A leucine in a loop of the target, a YafQ family toxin from a type II toxin-antitoxin system, marks one side of the site. Histidines and a phenylalanine lie nearby, and a 75-residue minibinder spans them. All structures and effects described here come from a structural model, so they are plausible predictions that no experiment has checked.

Target: MGRVRLSQTSQFKKDVKRQKKRGKDPDKLKAVLEILVAGKPLLREYQDHPLLGRWVGRRDCHLEPDWILIYRLAPDELHLERTGTHCDLFG

Starting binder: MLTAEELFEILKKIKDIDEILKILENQSDEILKEVKKIFLRKIKEDPKAMYGPPPYYVMISAENKEEILEYLKSQ

Here is the predicted structure of the unmutated complex.
Amino acid sequence: MGRVRLSQTSQFKKDVKRQKKRGKDPDKLKAVLEILVAGKPLLREYQDHPLLGRWVGRRDCHLEPDWILIYRLAPDELHLERTGTHCDLFG
Amino acid sequence: MLTAEELFEILKKIKDIDEILKILENQSDEILKEVKKIFLRKIKEDPKAMYGPPPYYVMISAENKEEILEYLKSQ
Repeated sequence: MGRVRLSQTSQFKKDVKRQKKRGKDPDKLKAVLEILVAGKPLLREYQDHPLLGRWVGRRDCHLEPDWILIYRLAPDELHLERTGTHCDLFG
Repeated sequence: MLTAEELFEILKKIKDIDEILKILENQSDEILKEVKKIFLRKIKEDPKAMYGPPPYYVMISAENKEEILEYLKSQ
């Protein structure tokens, strides 16, 4: 619990507001964050995978087929980079 | 050679990493950039139909062929 530090970018906060305006359920994001903070593995359906290019060192998981979370996870740190559609983030 | 559309459809079906590597080694960075554009369009049009094979989700973030090849070889 106190060993995992959670941080987020200012862009991540804006991304969350945008997804809320699009009608996305914030509880889906909360559920994934709880799993990650607890240090638990994500289930296969989240399709968690590493990213390349400018995002090397970060991971991508899917809250919905076209709603992804870009994050970095270290033993004592969870850092939230971005969230949104593939086009939002890679387009 | 293959069009980007043909390459996209082939990559969508293949699970074997060695087979994917063989195909990608023969492709230009330009055609792979076009495949990325097709992937982004298909996700926007029908996200559930594209929810699947992880290798080309990783490809979408890559900046060039060599990054993709290095990743796949490490798997």

That leucine, L52, meets binder residues V58, S61, A62 and E67. Target H86 and F90 face the binder's third and fourth helices. The starting design is our first running best.

Problem: What does P47I do in the loop after the binder's third helix?

Solution: It is predicted to be very harmful. The proline only grazes target P65 and D66, while isoleucine rests against P65. Closer contact does not explain the loss; the proline ring may help shape the loop.

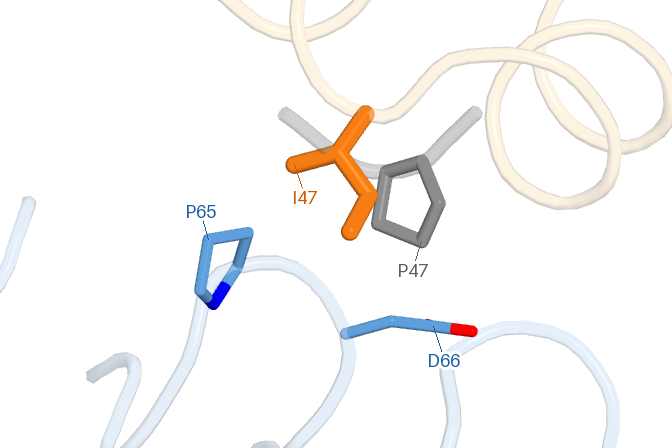
P47I beside target P65 and D66, with the old side chain gray, the new one orange and target residues blue. The close-ups each come from a single predicted structure, whose polar contacts are dashed; the text goes by what most predictions agree on, which may be fewer bonds.

Problem: How does S61L fare in the binder's fourth helix?

Solution: This mutant is a far poorer predicted binder. Serine sits against target L51, L52 and F90 and hydrogen bonds to the L52 backbone. With leucine, the binder cannot be placed reliably. The added bulk and missing hydroxyl may both matter.

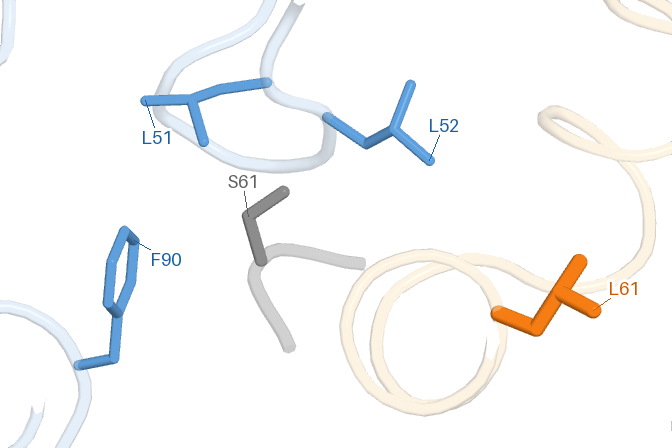
S61L overlaid on the earlier pose, with target L51, L52 and F90.

Problem: What about E63W, in the loop that follows?

Solution: It is predicted to impair binding severely. Glutamate lies against target G53, and the mutant has no dependable placement. A large aromatic ring may fit poorly so near the target's backbone.

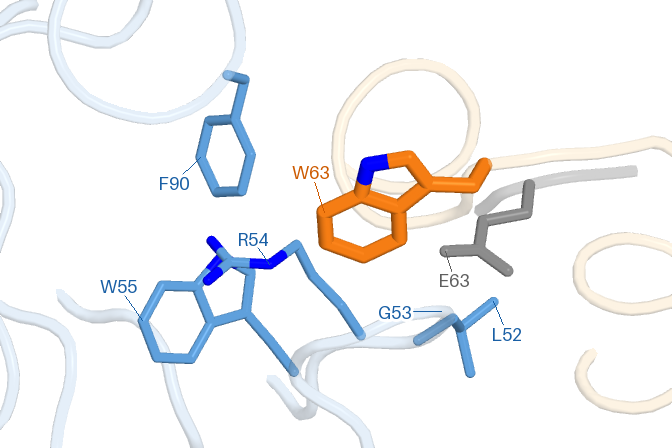
E63W overlaid on the earlier pose, near target L52, G53, R54 and W55.

Problem: What happens with Y57P in the binder's fourth helix?

Solution: Predicted binding is much poorer. Tyrosine reaches target H49, H62 and H86, whereas proline keeps only H49. Binder V58 also loses H49, though binder K48 gains target P65. Proline removes a ring suited to histidine packing and may strain the helix.

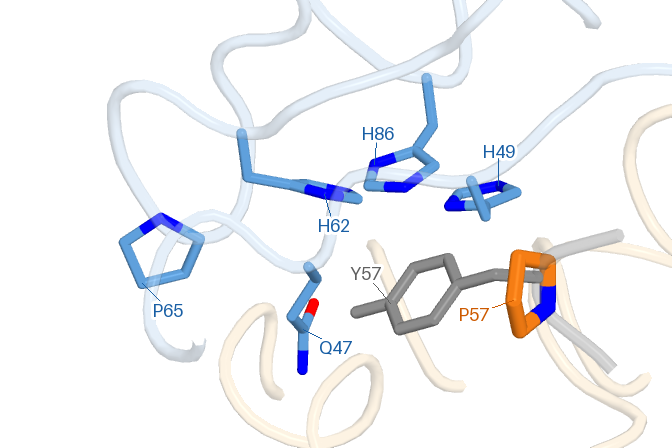
Y57P with target H49, H62 and H86.

Problem: Does the binder loop mutation K48V help or hurt?

Solution: It is predicted to be harmful. Lysine brushes target P65; valine settles against it, and binder K36 gains a hydrogen bond to the target's F90 backbone. These gains leave the decline unexplained.

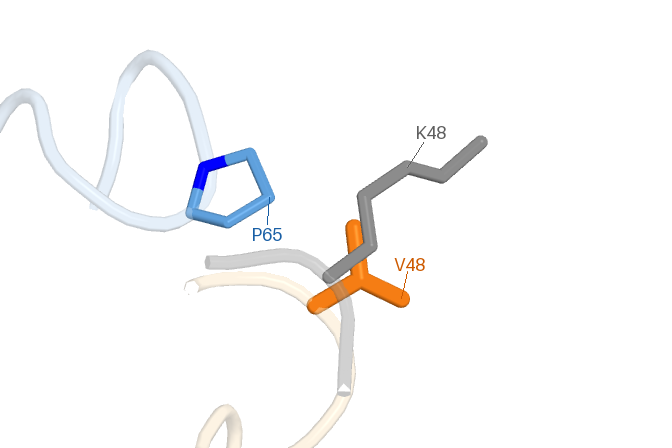
K48V beside target P65.

Problem: What follows from A62G, just past the binder's fourth helix?

Solution: We get a much poorer predicted binder. Alanine's methyl group rests on target L52, while glycine only skims L52 and G53. Binder Y57 loses target H62 and H86, and binder V58 loses H49, despite new hydrogen bonds from binder K36 and Y56. The methyl group may help seat the whole helix.

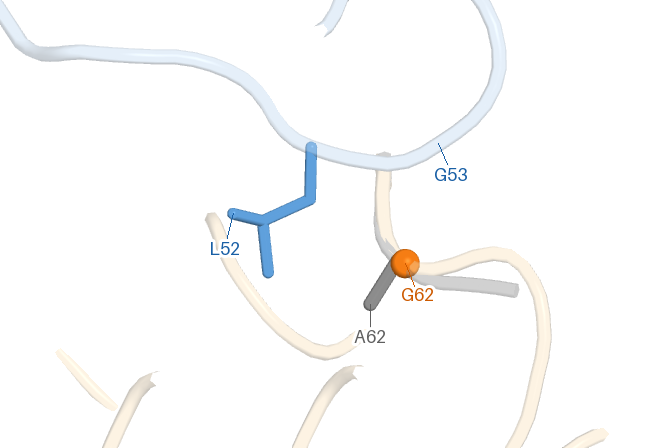
A62G with target L52 and G53.

Problem: Back in the fourth helix, how does S61I compare with the running best?

Solution: It is predicted to impair binding greatly. No trustworthy complex emerges. Isoleucine's side chain cannot make serine's hydrogen bond to target L52, and it probably crowds the space by L51 and F90.

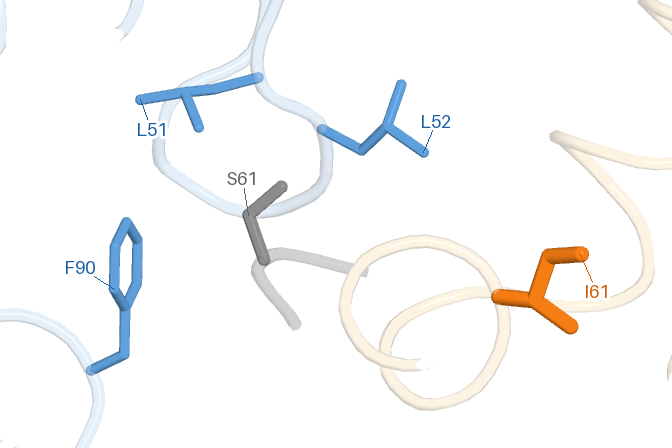
S61I overlaid on the earlier pose, with target L51, L52 and F90.

Problem: What does a tryptophan do in the adjoining binder loop, as A62W?

Solution: The mutation is predicted to be highly harmful. Alanine fits against target L52, but the mutant's position is uncertain, suggesting too little room for an indole ring.

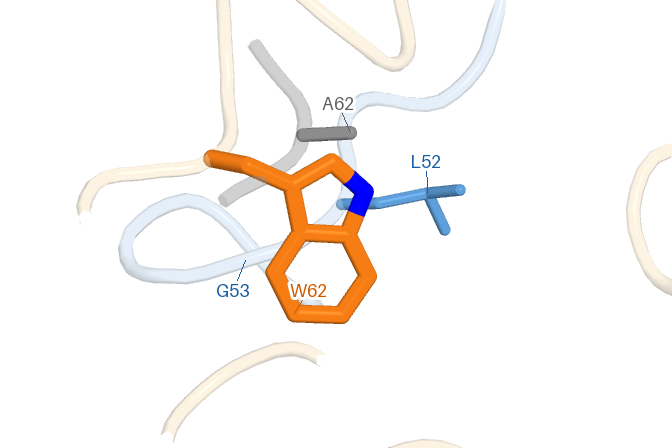
A62W with target L52 and G53.

Problem: How does the binder take I60S in its fourth helix?

Solution: It becomes a far poorer predicted binder. Isoleucine covers target H86 and F90, and with serine no convincing arrangement is found. Losing nonpolar bulk may weaken the interface or the binder's own packing.

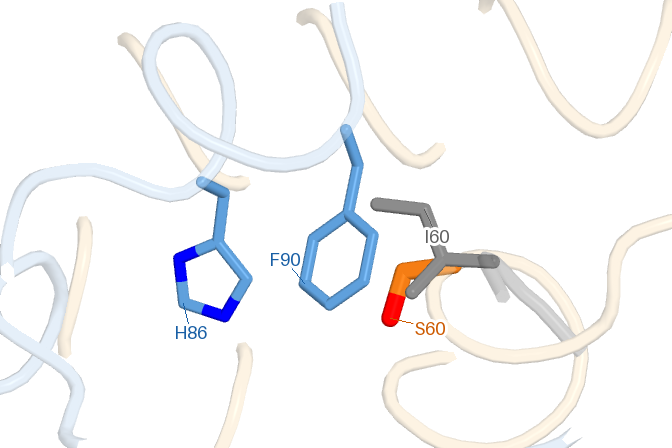
I60S overlaid on the earlier pose, with target H86 and F90.

Problem: What comes of Y51G, in the loop before the binder's fourth helix?

Solution: It is predicted to improve binding, and this mutant becomes the running best. Neither residue touches the target steadily. Elsewhere, binder K36 gains packing and a backbone hydrogen bond at target F90, and binder F39 meets target H86 as binder Y57 leaves it. Glycine's flexibility may let the helices settle differently.

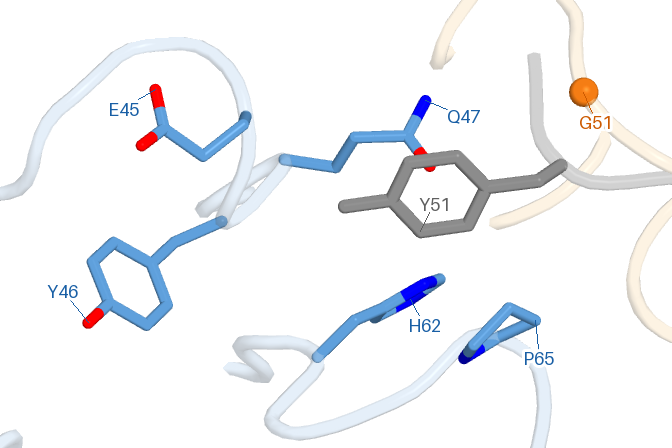
Y51G near target Y46, Q47, H62 and P65.

Problem: With Y51G in place, what does the loop mutation A62L do?

Solution: It is predicted to be very harmful. Alanine's contact with target L52 gives way to a complex with no clear geometry. Leucine suits a nonpolar partner chemically, but is probably too large here.

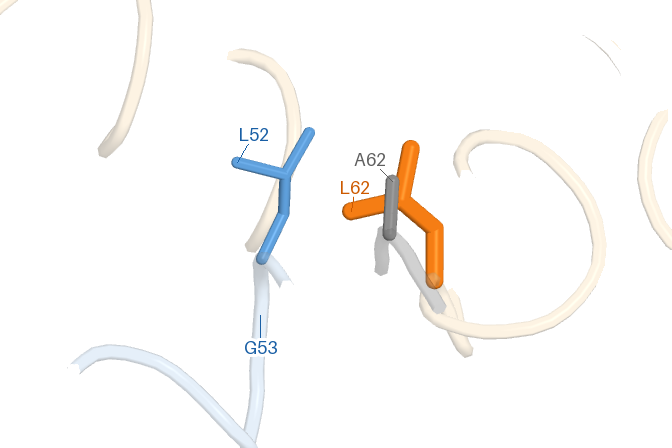
A62L with target L52 and G53.

Problem: What if Y56F removes a hydroxyl from the binder's fourth helix?

Solution: The change is predicted to be helpful, and it joins Y51G in the running best. Neither ring holds a steady target contact. Binder Y57 stops touching target Q47, and binder S61 loses its packing against target L52 but keeps the hydrogen bond. The contacts do not explain the gain, which may arise within the binder.

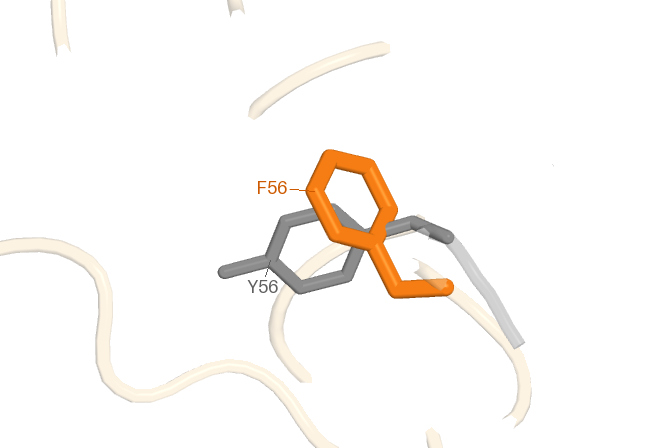
Y56F, with no target residue near enough to draw.

Problem: How does I60A fare along the same helix?

Solution: It is predicted to impair binding sharply. In the running best, I60 no longer has a steady target contact. Alanine gains target F90 and binder S61 regains its L52 packing, but binder G52 loses its backbone hydrogen bond to target Q47, and binder V58 leaves H49 and P50. Together with I60S, this suggests that isoleucine's bulk supports the surrounding structure.

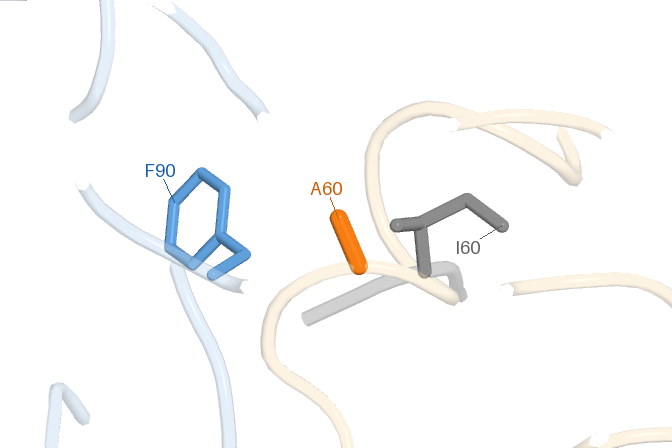
I60A beside target F90.

Problem: What does A62L do now that the binder also carries Y56F?

Solution: Again it gives a far poorer predicted binder. Alanine still rests on target L52, and the leucine mutant still cannot be positioned with confidence. The apparent size limit persists.

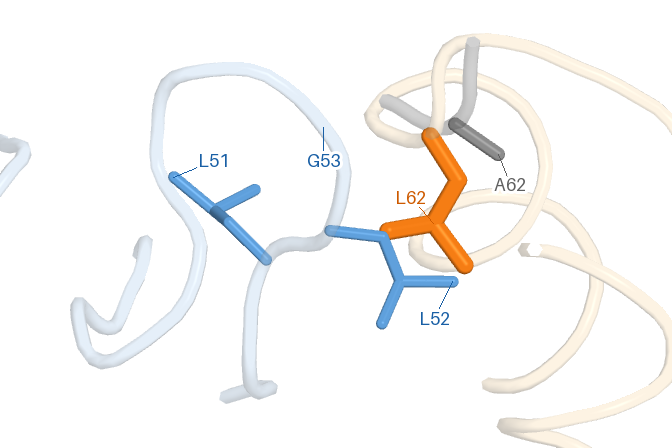
A62L overlaid on the earlier pose, with target L51, L52 and G53.

Problem: What about S61T, which adds a methyl group in the binder's fourth helix?

Solution: It is predicted to be harmful. Threonine keeps serine's contact with target L51 and the hydrogen bond to L52, and it adds F90. The retained hydroxyl may explain why the penalty is milder than with leucine or isoleucine, while the branch may still fit awkwardly.

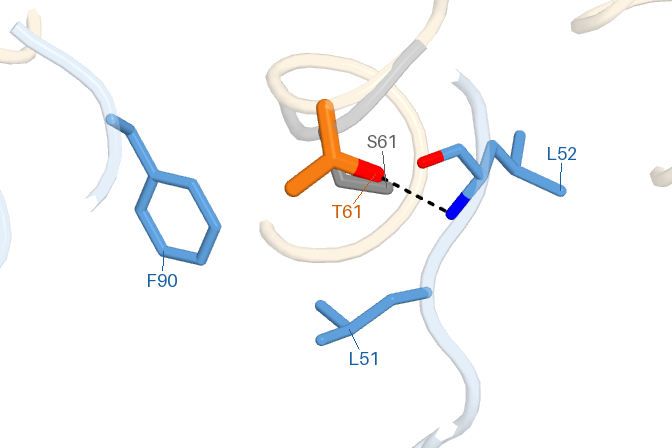
S61T with target L51, L52 and F90.

Problem: How does P47V affect the loop after the binder's third helix, and binding with it?

Solution: This mutant is a much poorer predicted binder. Proline now lies against target P65 and D66, whereas valine meets target Q47. Binder Y57 gains hydrogen bonds to target H62 and H86, but binder K36, F39 and L40 lose packing against F90, H86 and C87, respectively. As with P47I, the loop seems to need proline's constraint.

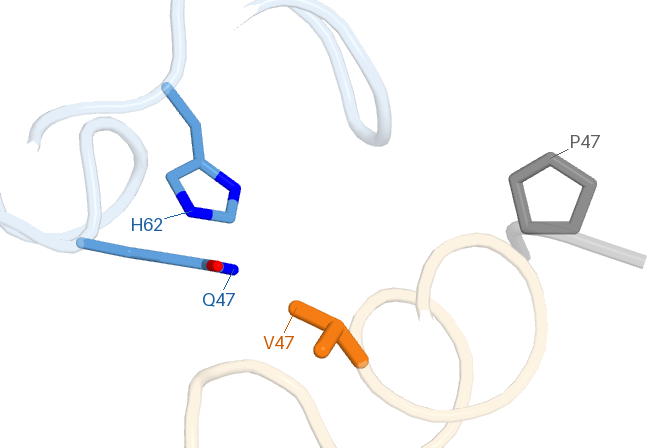
P47V with the old binder overlaid on the new pose, near target Q47 and H62.

The overall best carries Y51G and Y56F. It is a far better predicted binder than the start, with a confidently modelled interface.

Final binder: MLTAEELFEILKKIKDIDEILKILENQSDEILKEVKKIFLRKIKEDPKAMGGPPPFYVMISAENKEEILEYLKSQ

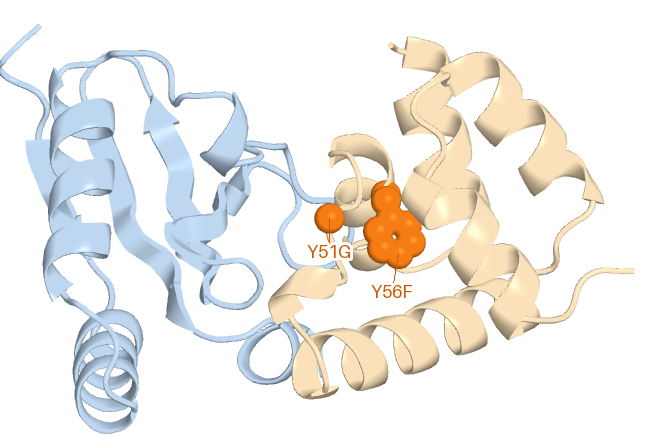
The final complex, with the target pale blue, the binder pale orange and the Y51G and Y56F positions as orange spheres.

What, then, does this target want? Around its L52 loop, the predictions favor small, closely fitting binder residues: serine at 61 to hydrogen bond to the backbone, and alanine at 62, with V58, E63, E67 and Y71 around them. They favor the binder's aromatic Y57 against target H49 and H62. Target H86, C87 and F90 are covered by the binder's nonpolar F39, L40 and I43, flanked by K36 and K44, although no mutant tests these positions.

In the binder's supporting structure, the predictions favor proline at 47, lysine over valine at 48, glycine at 51, phenylalanine at 56 and isoleucine at 60. They argue against enlarging 61 or 62, shrinking 60 or 62, and placing proline at 57 or tryptophan at 63.